Mutating a minibinder against an Ig-like domain-containing protein from Epibacterium ulvae

Target sequence: MKKLFLATVLVISSVAAAQSETYRCKFHDPGRYNTIPKEVLVKVAPNNAGAEVVDPILLSERQAPKAARFVDNNSKLLRVRWRVDGATFRGGAKSDMDFSMVYRKARNRASITLTIANFDNTDSGTGHCVLE

Starting minibinder: SREELIKKIAKEIIKLLKSMIKEIEDEEKKIKKDPNFSIDSGGKFLKGEEAKAEALSILAFEKMKLNPMLDEENLKKVVRFVLN

All structures and binding outcomes here were predicted by computation, and none was measured.

Round 1. The mutations were Leu16Val + Lys30Arg + Val82Leu. Binder Leu16 had touched target Thr8 and Val82 target Ser13, while Lys30 had no steady contact. Once they were introduced, the design became a tighter predicted binder, and all three were kept. Val16 met target Phe5, Arg30 stayed free, and Leu82 reached target Ile12, Leu41 and Val54. Extra hydrophobic burial may have helped, though no mutation was isolated.

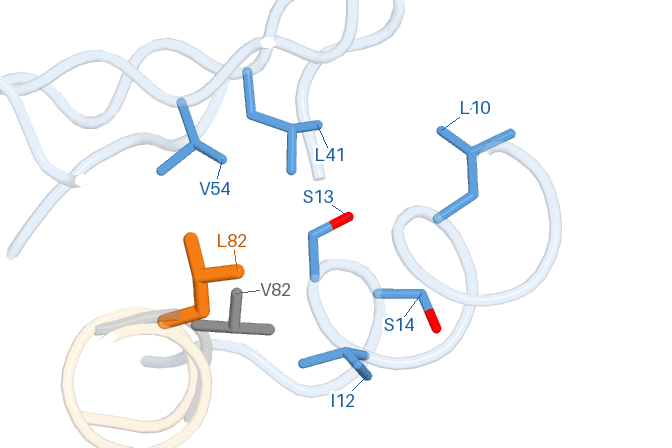
Val82Leu near target Ile12, Leu41 and Val54, with the old side chain gray, the new one orange and target residues blue. Throughout, dashed lines are the polar contacts of just the one model drawn; some don't hold up in repeat predictions, and the text doesn't count them.

Round 2. Asn74Thr changed a third-helix binder residue that grazed target Arg62 and Ala64. It was evaluated for its effect on binding, and the computed call was unfavorable. Thr74 made the same faint contacts, but binder Asp71 lost its salt bridge to target Arg62, and contacts with target Thr88 and Arg90 thinned. The cost seemed indirect.

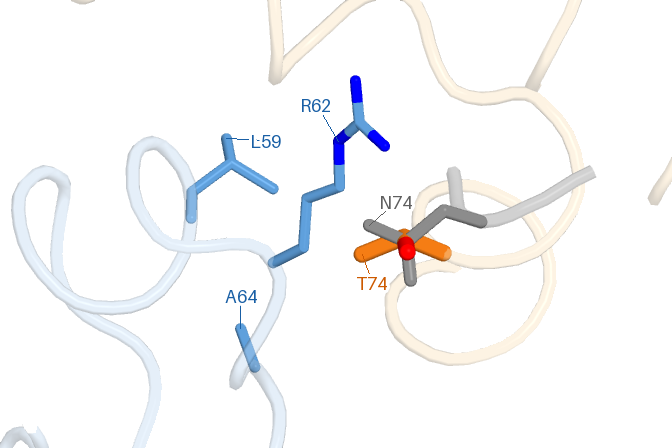
Asn74Thr with target Leu59, Arg62 and Ala64.

Round 3. Glu12Lys reversed a charge in the binder's first helix, at a position without steady target contact. The mutation compromised predicted affinity. Lys12 found no partner either, yet the pose shifted and binder Ile58 left target Arg90. The local contacts did not explain this.

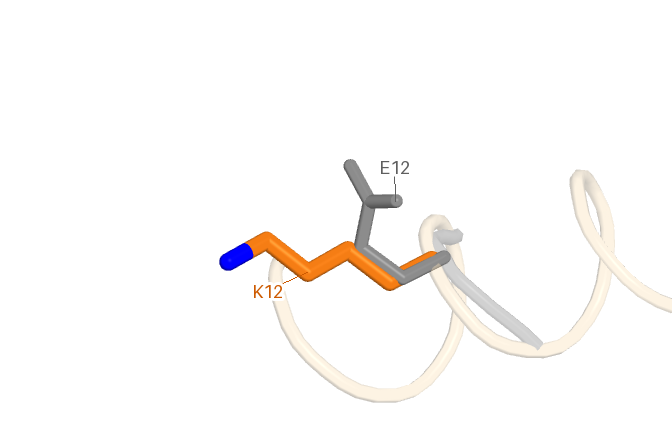
Glu12Lys, with no target residue close enough to draw.

Round 4. In Val16Thr + Ile58Gln + Phe81Ile, binder Val16 had touched target Phe5 and Ile58 target Arg90. Phe81 had rested against target Lys43, Glu52 and Pro65, with a backbone hydrogen bond to Lys43. The modelled interface afterward was plausibly far less stable. No reliable placement emerged, perhaps because two nonpolar contacts turned polar just as a broad aromatic ring was removed.

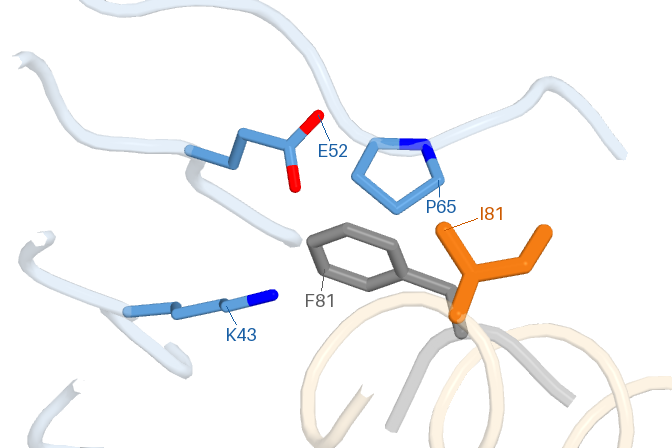
Phe81Ile with target Lys43, Glu52 and Pro65.

Round 5. Glu54Lys + Asp71Met + Val79Leu replaced the binder's salt-bridge partners for target Arg90 and Arg62, respectively, and a valine without steady contact. Predicted binding got much worse, and the binder could not be placed with confidence. Removing both acids and putting a positive charge near Arg90 was a likely cause, though the mutations were not separated.

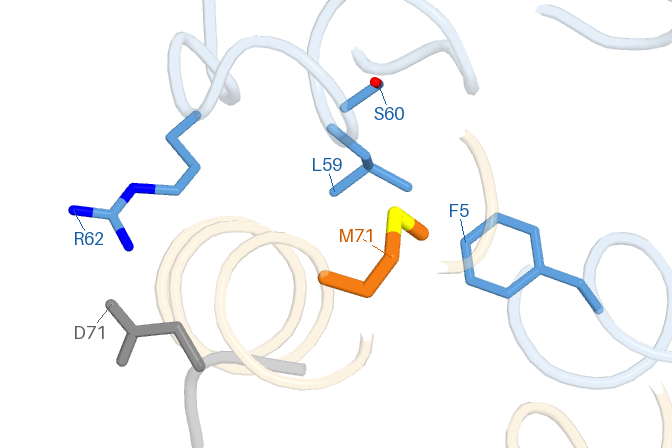
Asp71Met laid onto the earlier pose, with target Phe5, Leu59, Ser60 and Arg62.

Round 6. Glu23Gly + Ile58Leu + Phe61Trp came next. Binder Glu23 had no steady partner, Ile58 touched target Arg90, and Phe61 covered target Thr88, Phe89 and Arg90. Predicted affinity stood below that of the best design so far. Leu58 and Trp61 kept those partners, but the pose moved. The larger ring may have fitted less well, or glycine may have loosened the first helix.

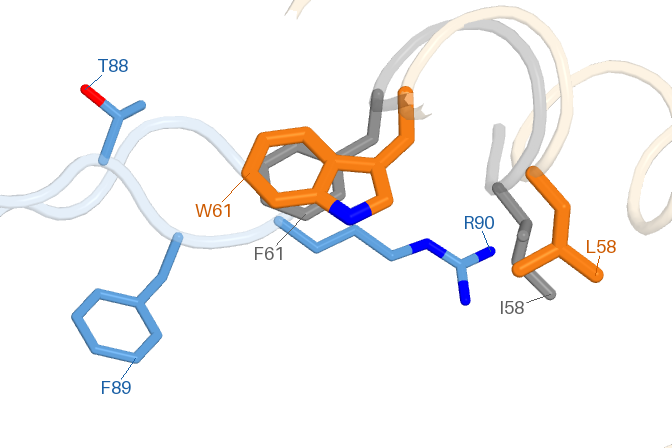
Phe61Trp and Ile58Leu with target Thr88, Phe89 and Arg90.

Round 7. Met69Gln altered a second-helix binder residue nestled against target Pro56, Leu59 and Ser60. Once it was introduced, the design became a far weaker predicted binder, with no dependable pose. Glutamine is close to methionine in length, so the likely problem was a polar amide against the largely nonpolar face of this target helix.

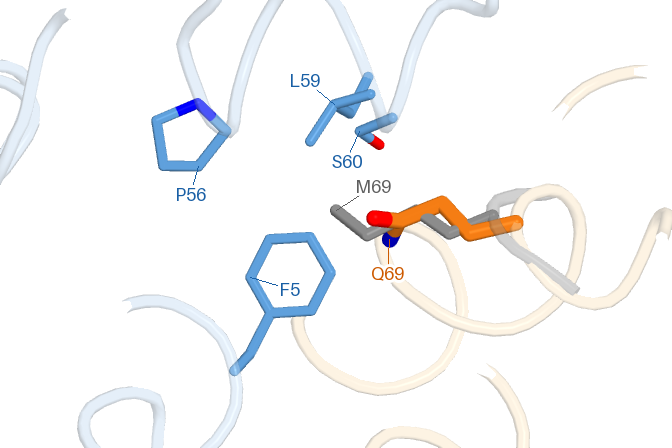
Met69Gln laid onto the earlier pose, with target Phe5, Pro56, Leu59 and Ser60.

Round 8. Val16Ile enlarged the binder side chain touching target Phe5. The computed call on binding was unfavorable. Ile16 held no steady target contact, suggesting that the added carbon disturbed the fit instead of extending it.

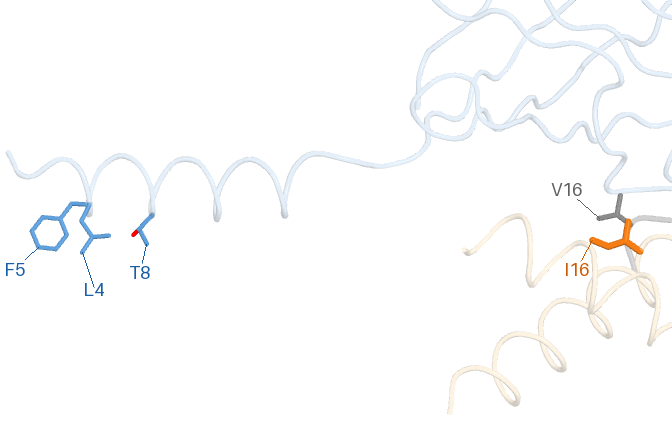
Val16Ile with target Leu4, Phe5 and Thr8.

Round 9. Phe61Glu exchanged the binder ring lying across target Thr88, Phe89 and Arg90 for an acid. The mutation severely compromised predicted affinity. Glu61 only brushed Arg90, which also lost its salt bridge with binder Glu54 and its contact with Ile58. Gains at target Arg62 and Val54 did not compensate. The ring probably supplied a flat, nonpolar surface for which an opposite charge was no substitute.

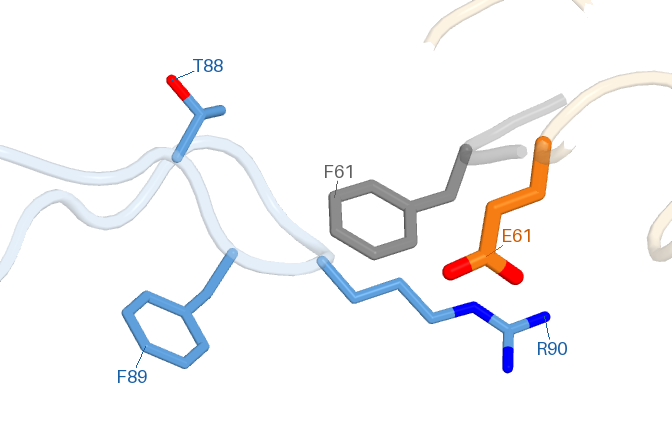
Phe61Glu with target Thr88, Phe89 and Arg90.

Round 10. In Ile9Leu + Glu54Phe + Ser57Ile, binder Ile9 had touched target Ile12, while Glu54 and Ser57 held target Arg90 by a salt bridge and a hydrogen bond. The resulting interface was plausibly much less stable in the model, and its geometry was uncertain. Neither new residue at 54 or 57 could hydrogen-bond through its side chain, which likely left the arginine's charged tip unsatisfied.

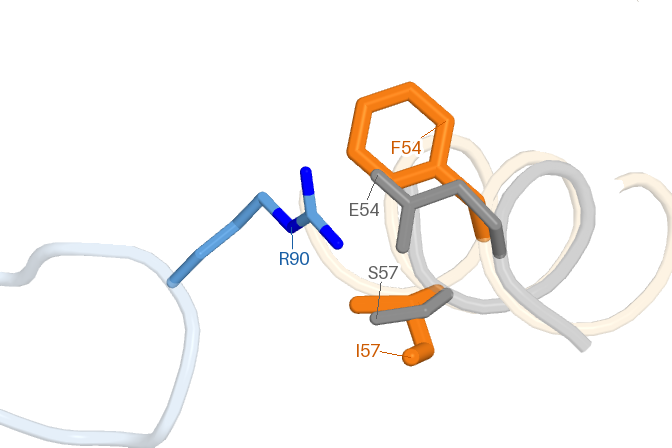
Glu54Phe and Ser57Ile laid onto the earlier pose, with target Arg90.

Round 11. Lys65Asn changed a second-helix binder residue that had a backbone hydrogen bond with target Ser60. Predicted binding got far worse, and no trustworthy pose remained. That bond alone did not explain so large a loss, although asparagine's shorter reach and lower helix propensity could have mattered.

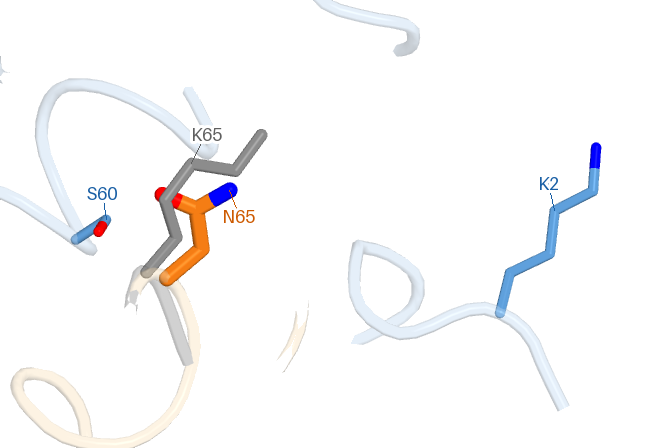
Lys65Asn with target Lys2 and Ser60.

Round 12. Pro68Gly removed a second-helix binder proline that leaned against target Arg62. Predicted affinity stood above that of the best design so far, and the mutation was carried forward. Gly68 formed a backbone hydrogen bond with Arg62, while binder Asn74 settled against Arg62 and Phe81 against target Val54. Binder Ile58 loosened from target Arg90, and Lys65 lost its bond to target Ser60. Removing the ring may have freed the backbone to approach the Arg62 loop.

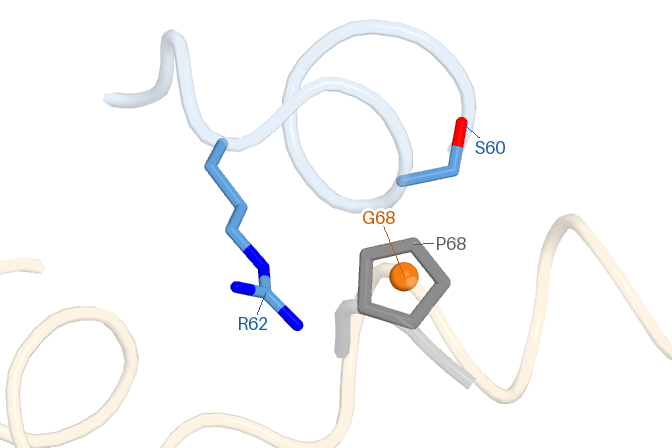
Pro68Gly with target Ser60 and Arg62.

Round 13. In Ser57Glu + Phe61Ile + Asn74Asp, binder Ser57 had hydrogen-bonded to target Arg90, Phe61 had covered target Thr88, Phe89 and Arg90, and Asn74 had touched target Arg62. With these introduced, the design became a weaker predicted binder. It took a different pose, in which none of the new residues made steady contact. Placing acids near arginines was apparently not enough, at least with the ring gone.

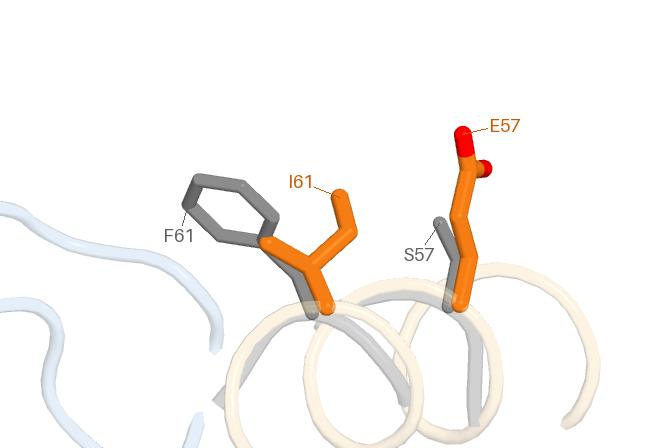
Phe61Ile and Ser57Glu, with the old binder laid onto the new pose and no target residue close enough to draw.

Round 14. Ile58Met + Leu70Val + Phe81Met changed two binder residues that grazed target Arg90 and Arg62, respectively, and the ring spanning target Lys43, Glu52, Val54 and Pro65. The computed call was strongly unfavorable, and the binder had no settled placement. Phe81 had the most contact to lose, making its replacement the main suspect, though an unconfirmed one.

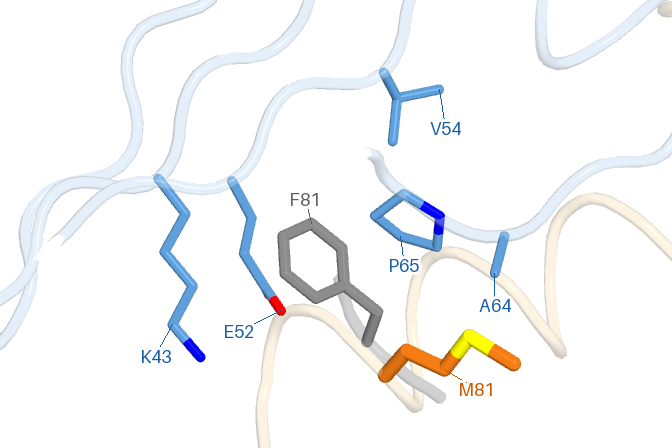
Phe81Met with target Lys43, Glu52, Val54, Ala64 and Pro65.

Round 15. In Phe61Met + Leu70Trp + Asp71Glu, binder Phe61 had lain across target Thr88, Phe89 and Arg90, Leu70 had skimmed target Arg62, and Asp71 had formed a salt bridge with it. The mutations sharply compromised predicted affinity, leaving the pose unresolved. The lost ring, the bulky tryptophan and the longer acid could each have contributed.

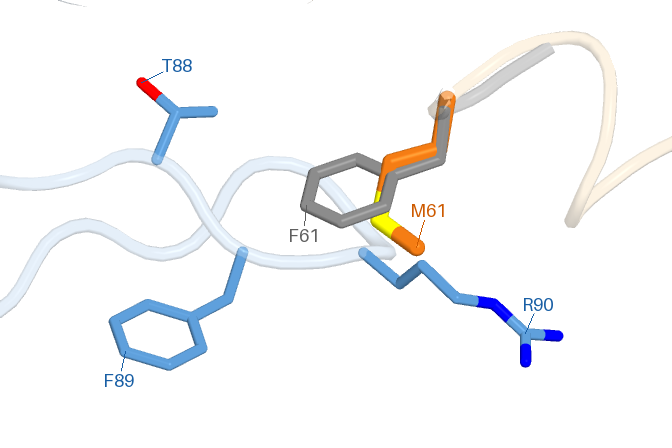
Phe61Met laid onto the earlier pose, with target Thr88, Phe89 and Arg90.

Round 16. Asn74Thr was tried again, now with Gly68 in the binder and Asn74 resting against target Arg62. The modelled interface was plausibly more stable, and the mutation was kept. Thr74 held that contact, and binder Phe81 gained target Leu41 while Val78 lost target Leu59. Only Pro68Gly distinguished this from round 2, so the glycine probably allowed a fit that suited threonine.

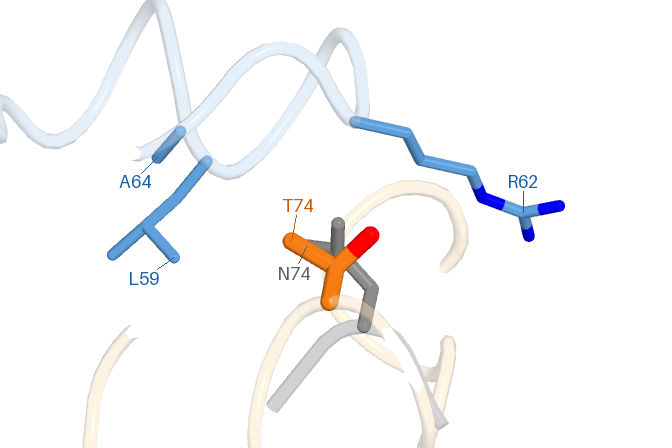
Asn74Thr with target Leu59, Arg62 and Ala64.

Round 17. In Gly68Arg + Thr74Val + Leu82Val, binder Gly68 had a backbone hydrogen bond with target Arg62, Thr74 touched the same arginine, and Leu82 by now only grazed target Leu41. Predicted binding got worse. Arg68 kept the backbone bond and added a hydrogen bond to target Ser60 and a salt bridge to target Glu61. Both valines stayed near their old partners, but binder Met64 lost target Thr88. The new polar contacts may not have repaid the costs of the other changes.

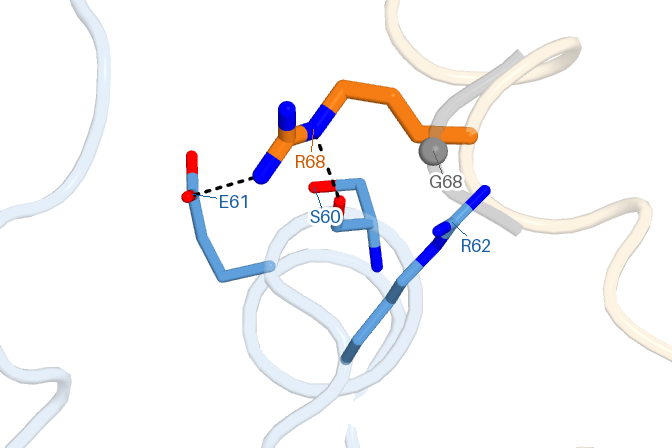
Gly68Arg with target Ser60, Glu61 and Arg62.

The best design overall came from round 16 and carried Leu16Val + Lys30Arg + Pro68Gly + Asn74Thr + Val82Leu. It was predicted to bind far better than the start, with a confidently modelled interface.

Final minibinder: SREELIKKIAKEIIKVLKSMIKEIEDEEKRIKKDPNFSIDSGGKFLKGEEAKAEALSILAFEKMKLNGMLDEETLKKVVRFLLN

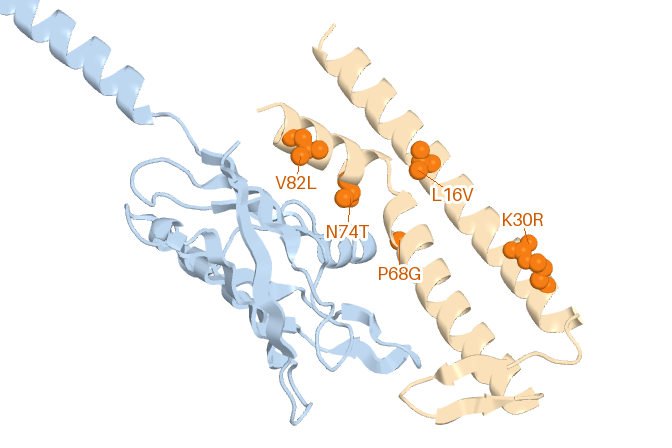
The final complex, with the target pale blue, the binder pale orange and side chains differing from the start as orange spheres.

The predictions favored an interface carried by the binder's second and third helices. Near target Thr88, Phe89 and Arg90, they favored phenylalanine at binder position 61, supported by Met64, with acidic Glu54 and small, polar Ser57 holding the arginine. The target helix bearing Pro56, Leu59 and Ser60 suited nonpolar Met69, with Lys65 alongside. Around target Arg62, the preferred binder residues were Gly68, Asp71 and, once the glycine was present, Thr74. Binder Val78 covered target Val54 and Ala64, and aromatic Phe81 spanned target Leu41, Lys43, Glu52, Val54 and Pro65.

The clearest things to avoid, from single mutations, were an acid at binder position 61 and an amide at 65 or 69, with smaller predicted costs for Lys12 and Ile16. Combined mutations also argued, less directly, against replacing Phe81 or removing the acids facing the two target arginines.